Designing a minibinder against a Halorientalis DUF7344 protein

The target is a DUF7344 domain-containing protein from Halorientalis.

Target sequence: MGTNRAVVTPPIDDVFELLSNDCRRRVCLFLRRAGVEVATLEDLVEALAPDESDAERERLAINLHHRHLPKLDEAGIVDYDPRSNTARYWGQPTVEKWAEHVDAVDDGPQAES

Starting binder sequence: SIDKMEKLVDKMDKLADTIKRKKVRKFFKKSIKKLRKKVKDARDGDDDARKQLLQLIEDFLDMIMEFIAEQAEQQSQ

Backbone model:
């Protein structure tokens, strides 16, 4: 009994809203490209902000911990344990494909011109 | 081929206007603005750069069309 909504699949526009944030896109792309199944918050900060000041890295860590990793967890992209600051990457082929397309538009090769 | 790319970007822009969620629409508009700049810059680029840009535009257009089709199926307003 109680089978009215046995399975709920997140709407595709929620997936795109997830990817609209640059930080969340970069997390997904890093985890996919590096082939990393598990990463700590510190690993992510180092990957995303290796040359930033301590203050900027701390701000990124706060935003990842309190906002971005929980949103990725809610979407099923990662399993984030906020007590151990550890994220397990599950991935999603559609999310990864679309993150790659957006990344190509935003940055592309580092060469200027 | 520059004219083709400009027309494809214009098509993307019109398709993005049909997106109901403001945050997603704004996201696509931001990317479309970047693509317009790349097309403008490609006027002085070589043929390989233009070919690569065209492929990027076509891939991005396909992504927008996939999203719009899915939006229509999951939600109507």
């Amino acid at each position: 009994m109680g089978t009215n909504r046995a399975v709920v699949t997140p709407p595709i526009d929620d997936v795109f809203e997830l990817l609209s944030n640059d930080c969340r896109r970069r997390v997904c792309l890093f985890l996919r490209r590096a082939g990393v199944e598990v990463a700590t918050l510190e690993d992510l900060v180092e990957a995303l902000a290796p040359d930033e000041s301590d203050a900027e890295r701390e701000r990124l860590a706060i935003n990842l911990h309190h906002r971005h990793l929980p949103k990725l967890d809610e979407a099923g992209i990662v399993d984030y344990d906020p007590r151990s600051n550890t994220a397990r990457y599950w991935g999603q082929p559609t999310v990864e494909k679309w993150a790659e397309h957006v990344d190509a538009v935003d940055d592309g090769p580092q060469a200027e011109s | 081929s520059i004219d083709k790319m400009e027309k494809l970007v214009d098509k993307m822009d019109k398709l993005a206007d049909t997106i109901k969620r403001k945050k997603v629409r704004k996201f696509f508009k931001k990317s479309i603005k970047k693509l317009r700049k790349k097309v403008k810059d490609a006027r002085d680029g070589d043929d390989d750069a233009r070919k690569q840009l065209l492929q990027l535009i076509e891939d991005f257009l396909d992504m927008i069309m996939e999203f719009i089709a899915e939006q229509a199926e999951q939600q109507s307003q």

All structures and effects described here come from a structural model, so they are predictions that no measurement has verified.

The first candidate carries F60Q, in helix 3 of the binder, and its predicted effect is positive. The original Phe60 lies against the target's His101, Val102 and Val105. Gln60 gives up the valines but stays against His101 and forms a hydrogen bond with it. Elsewhere, the binder's Phe27 picks up target Leu19, while its Asp59 loses contact with His101. A histidine ring offers polar nitrogens as well as a flat surface, so the likely lesson is that a hydrogen-bonding partner suits this spot better than a purely hydrophobic one. This design becomes the current lead.

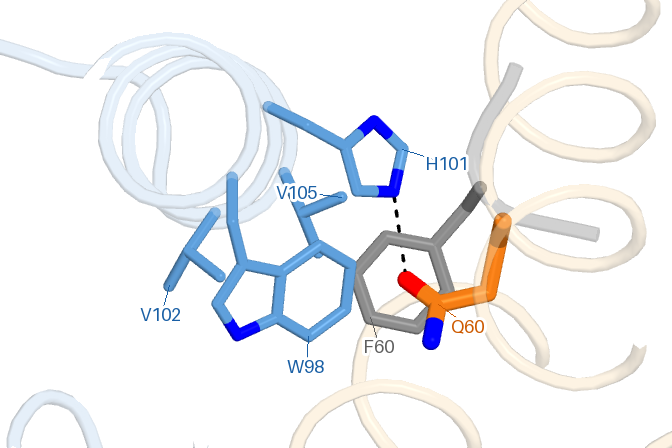
F60Q beside target Trp98, His101, Val102 and Val105, with the old side chain in gray, the new one in orange and the target's residues in blue. Dashes in these pictures mark polar contacts in a single prediction; some don't hold up in repeat predictions, and the text doesn't count them.

Next comes Q60N at the same position, with a strongly negative predicted effect. Where Gln60 reaches target His101, the asparagine version leaves the model unable to place the binder reliably, so there are no new contacts to inspect. Asparagine has the same amide group on a side chain one carbon shorter, and it is also less favorable in a helix. Since both phenylalanine and glutamine support a complex, reach or helix stability may be what is missing. The current lead keeps Gln60.

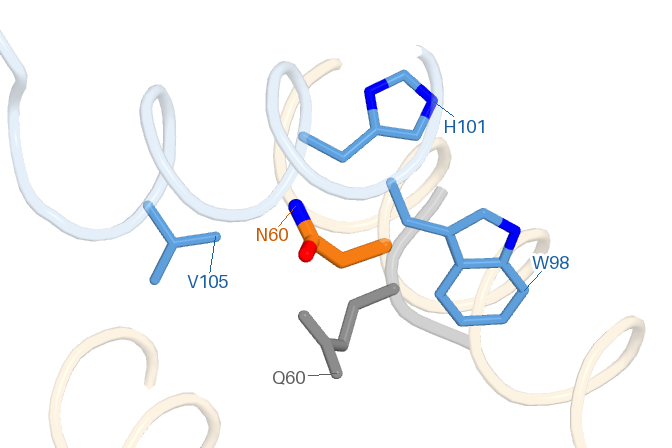
Q60N, shown with target Trp98, His101 and Val105.

For E70M, further along helix 3, the predicted effect is neutral. The binder's Glu70 rests against target Ile12, and Met70 does the same. A hydrophobic side chain might seem the better neighbor for an isoleucine, but glutamate has a short nonpolar stem of its own, which may already supply what this contact needs. The substitution is not carried forward.

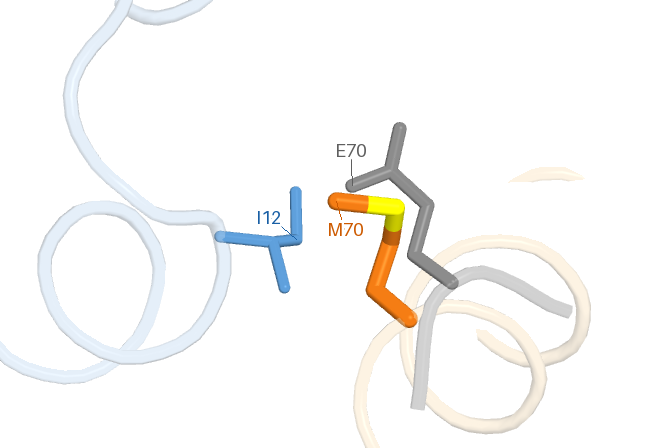
E70M next to target Ile12.

M63Y, also in helix 3, has a large negative predicted effect. In the current lead, Met63 sits against the target's Trp98 and His101. With tyrosine there, no dependable binding arrangement emerges. Methionine is slender and can bend around neighboring rings, whereas tyrosine brings a rigid ring and a hydroxyl group that needs a partner. A poor fit in a confined space is a plausible cause, and Met63 stays.

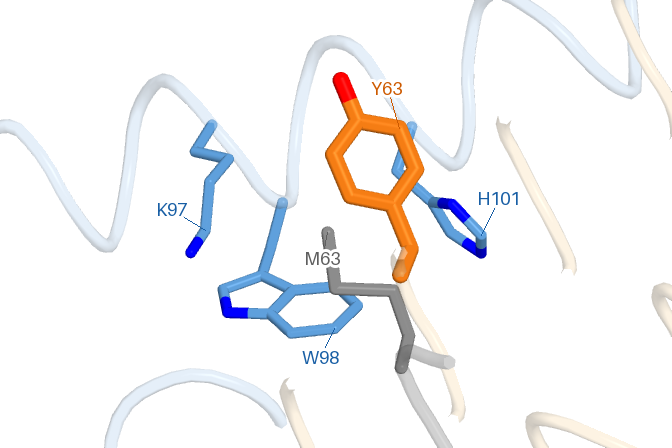
M63Y with target Lys97, Trp98 and His101.

The following candidate makes the substitution V24I in the binder's helix 2, and the predicted effect is strongly positive. Val24 touches target Phe16, and so does Ile24. The only newly gained contact lies elsewhere, between the binder's Met63 and target Val102. Isoleucine keeps valine's branched, hydrophobic character and adds one carbon, which may fill the space beside Phe16 more snugly and help the neighboring helix settle. That is an inference, because the contacts change little for so large a gain. The current lead now carries F60Q/V24I.

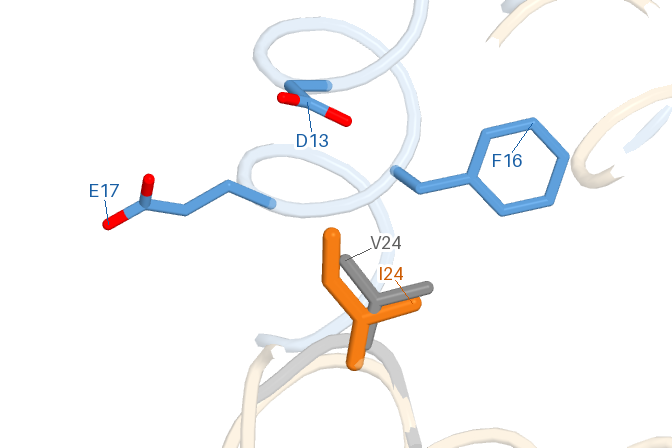
V24I near target Asp13, Phe16 and Glu17.

With M63F, the predicted effect is strongly negative. The binder's Met63 now nestles among target Phe16, Trp98 and Val102, and replacing it with phenylalanine leaves the position of the binder uncertain. Phenylalanine is tyrosine without the hydroxyl, so that polar group cannot be the whole explanation for the earlier result. The shared ring is the likelier problem. Even among aromatic target residues, an aromatic side chain needs room to lie at a suitable angle. The current lead is unchanged.

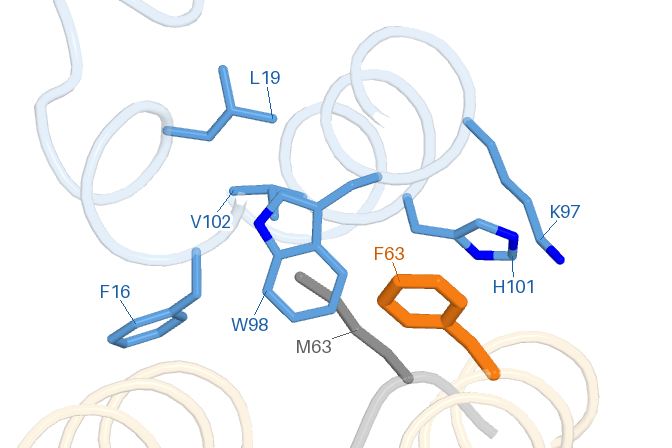
M63F among target Phe16, Leu19, Lys97, Trp98, His101 and Val102.

L56F changes a residue earlier in helix 3, and here the predicted effect is negative by a wide margin. The binder's Leu56 lies against target His101 and Ala104, but the Phe56 version yields no trustworthy model of the complex. Alanine's tiny side chain lets a neighbor come close to the target helix, and a broad ring may not fit where leucine does. Without a reliable structure this remains a guess. Leu56 is retained.

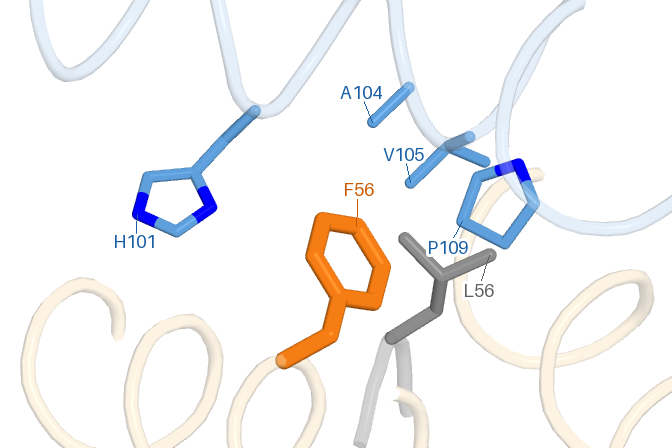
L56F with target His101, Ala104, Val105 and Pro109.

Returning to position 63, M63W gives a large negative predicted effect. This time there is a complex to examine. Trp63 touches target Trp98, His101 and Val102, but lacks the contact that methionine makes with Phe16. Over in helix 2, the binder's Lys23 loses its salt bridge to target Glu17, and its Phe27 parts from target Ser20. These distant losses suggest that the bulky ring is accommodated by shifting the binder, in keeping with the poor showing of the other aromatic residues. The current lead keeps its methionine.

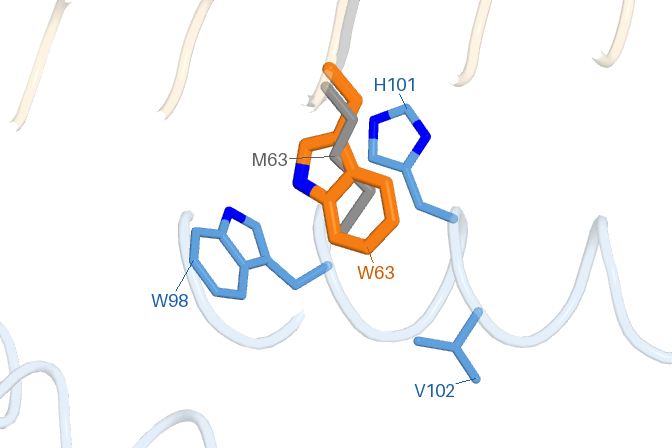
M63W beside target Trp98, His101 and Val102, with the old binder laid onto the new pose.

The predicted effect of L35P, in helix 2, is negative. Both Leu35 and Pro35 touch target Val105, but the surrounding interface rearranges. The binder's Phe27 and Phe28 gain contact with target Trp98, and its Ile24 with target Asp13. Meanwhile Phe27 leaves target Val102, Leu56 leaves target Ala104, and Met63 leaves target Phe16. Proline cannot donate the backbone hydrogen bond that a helix relies on, so it probably distorts helix 2. The new contacts evidently do not make up for the disturbance, and the substitution is dropped.

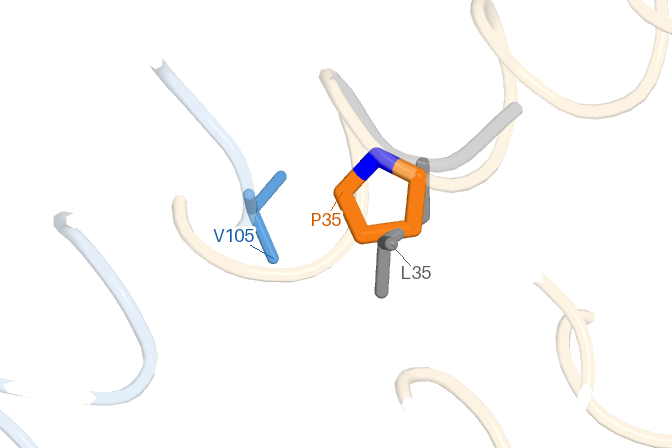
L35P next to target Val105.

E70I leaves the design about where it was, a neutral predicted effect. Ile70 meets target Ile12 just as glutamate and methionine do. Acidic, flexible nonpolar and branched nonpolar side chains all perform alike here, which suggests that this position is tolerant and that extra hydrophobicity buys little. Glu70 remains in the current lead.

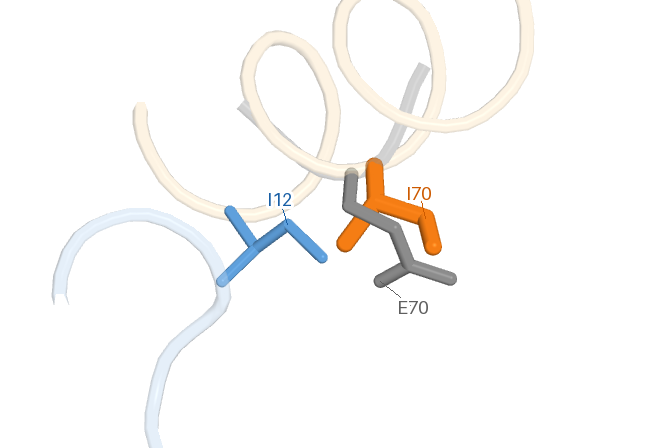
E70I next to target Ile12.

One residue along, Q71K has a large positive predicted effect. The binder's Gln71 forms a hydrogen bond with target Asp13. Lys71 makes a salt bridge with that aspartate instead, and also lies against both Asp13 and Ile12. Lysine seems well matched to this spot because it has two useful parts: a positive tip for the acidic residue and a long hydrocarbon stem for the isoleucine beside it. The current lead becomes F60Q/V24I/Q71K.

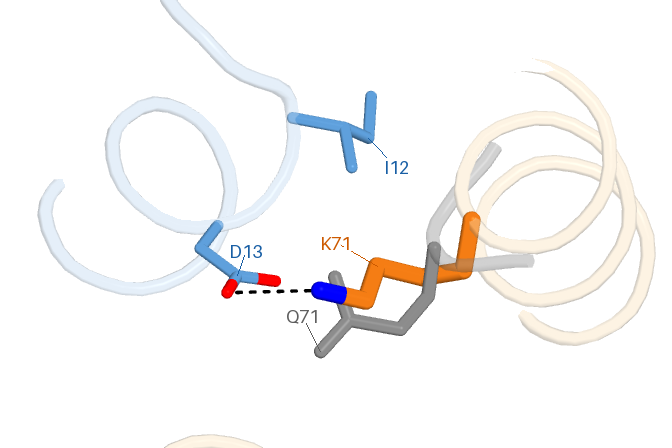
Q71K with target Ile12 and Asp13.

For K38Y, in helix 2, the predicted effect is negative. The binder's Lys38 lies against target Val105 and donates a hydrogen bond to its backbone. Tyr38 preserves the hydrogen bond, but its ring rests on Gly108 and Pro109 in the adjoining target loop. The binder's Leu56 also moves toward Pro109, losing target His101 and Val105, and its Glu66 loses a hydrogen bond to target Trp98, although Phe27 gains target Phe16. The design appears to trade contacts on the target helix for less useful ones on the loop. Lys38 is kept.

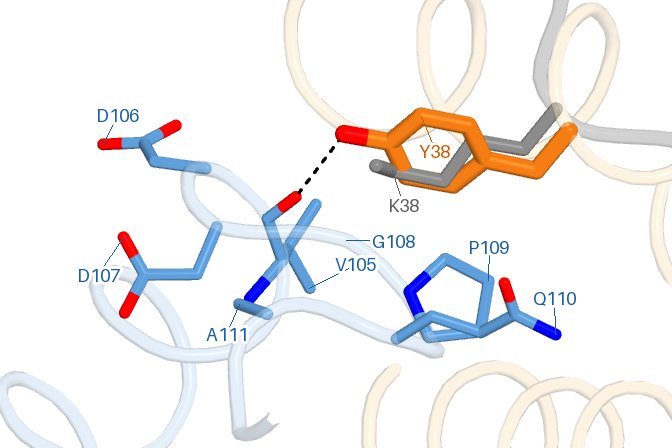
K38Y along the target stretch from Val105 to Ala111, including Gly108 and Pro109.

D41N, further along helix 2, is neutral in its predicted effect. The binder's Asp41 only grazes target Gln110, and Asn41 is equally peripheral. Removing a negative charge might be expected to help against an acidic target, but this residue probably lies too far out for it to matter. The current lead stays as it is.

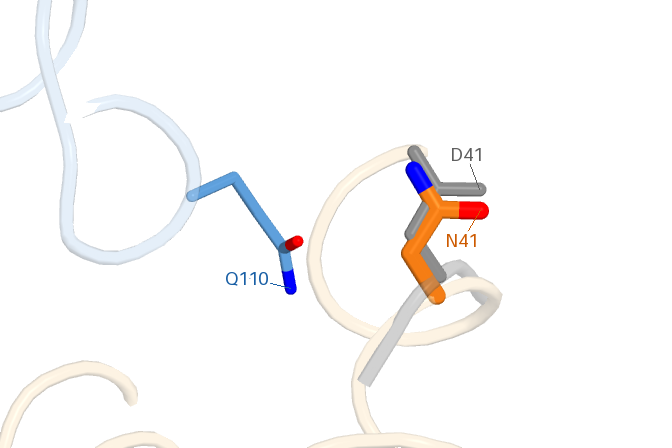
D41N near target Gln110.

The candidate with F27H shows a strongly negative predicted effect. Phe27, in the binder's helix 2, spans target Leu19, Ser20 and Val102. His27 still touches Ser20 and Val102 but no longer reaches Leu19, and the hydrogen bond from the binder's Glu66 to target Trp98 disappears as well. Histidine is smaller and more polar than phenylalanine, so it probably covers this largely hydrophobic patch less well while placing ring nitrogens where they lack partners. Phe27 is retained.

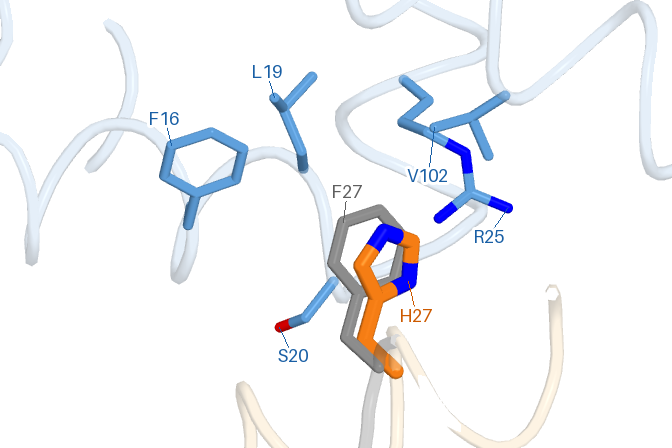
F27H with target Phe16, Leu19, Ser20, Arg25 and Val102.

The predicted effect of K37R is neutral. Neither lysine nor arginine at this helix 2 position keeps up a contact with the target. Exchanging one positive side chain for another away from the binding surface gives the interface little to respond to, and the substitution is not adopted.

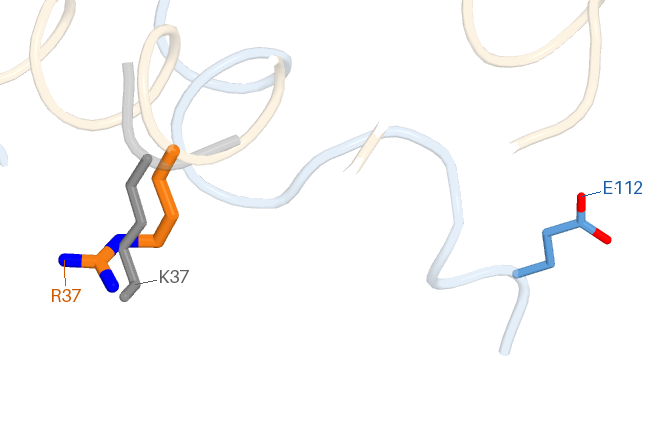
K37R, shown with target Glu112.

K23G, near the start of helix 2, also has a neutral predicted effect. The binder's Lys23 lies against target Glu17 and forms a salt bridge with it, whereas Gly23 merely brushes target Ser20. The contacts alone do not explain why this loss costs so little. One possibility is that the charge pair is exposed to water and contributes only weakly, especially as the binder's Arg21 also pairs with Glu17 in the current lead. Lys23 stays.

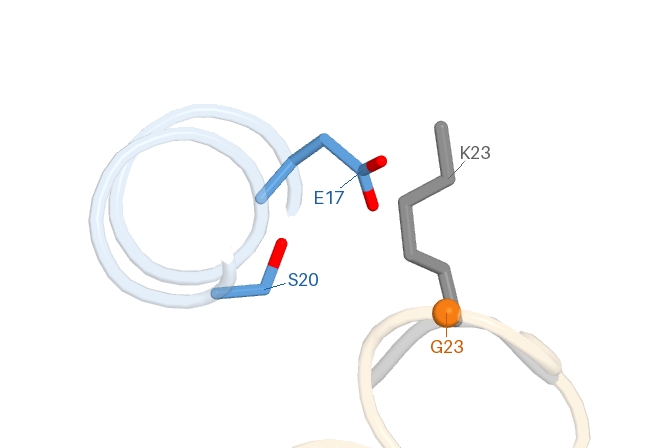
K23G near target Glu17 and Ser20.

With M63G, the predicted effect is negative, and large. Methionine's contacts with target Phe16, Trp98 and Val102 give way to faint ones between Gly63 and target Trp98 and His101. The binder's Phe27 gains target Phe16, and its Gln60 gains target Val105 and a hydrogen bond to the His101 backbone. However, its Leu56 and Asp59 both lose His101, and Leu56 loses Val105 too. Glycine probably leaves a hollow and loosens the helix. Taken with the aromatic substitutions, this suggests a space that must be filled, but by something slim and flexible. The current lead is unchanged.

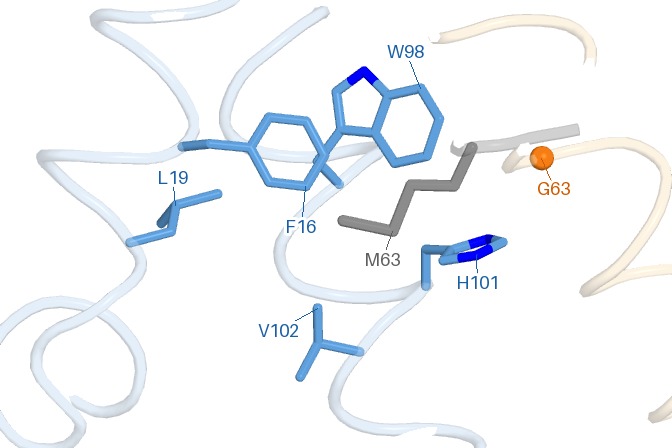
M63G among target Phe16, Leu19, Trp98, His101 and Val102.

The best design overall carries F60Q/V24I/Q71K. Its predicted improvement over the starting binder is large, and its interface is modelled with confidence.

Final binder sequence: SIDKMEKLVDKMDKLADTIKRKKIRKFFKKSIKKLRKKVKDARDGDDDARKQLLQLIEDQLDMIMEFIAEKAEQQSQ

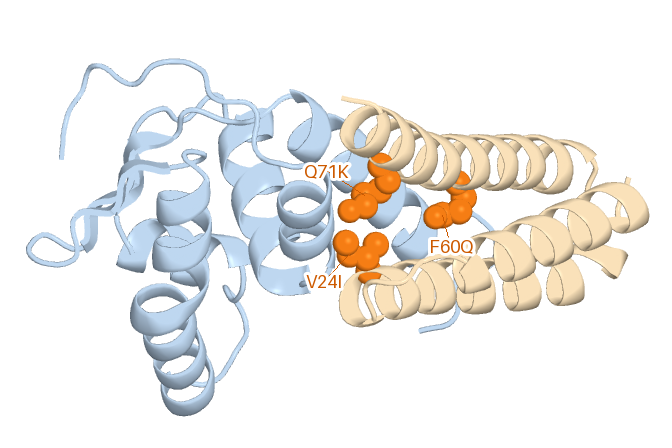
The whole final complex, with the target in pale blue, the binder in pale orange and the side chains that differ from the start as orange spheres.

Against this target, the predictions favor a closely fitted hydrophobic center, presented by binder helices 2 and 3 to target Phe16, Leu19, Trp98, Val102 and Val105. In the binder, that means isoleucine at 24, phenylalanine at 27, leucine at 35 and 56, and a flexible methionine at 63. Phe28 and Phe67 also touch target Phe16, though no substitution tests them.

Around this center, the predictions favor polar side chains long enough to reach their partners: glutamine at 60 for target His101, lysine at 71 for target Asp13 and Ile12, and lysine at 38 for target Val105 and its backbone. Binder positions 23, 37, 41 and 70 tolerate the substitutions tried but gain nothing from them. The changes to avoid, by the same predictions, are aromatic rings or glycine at 63, phenylalanine at 56, tyrosine at 38, the shorter asparagine at 60, the more polar histidine at 27, and proline within the helix at 35.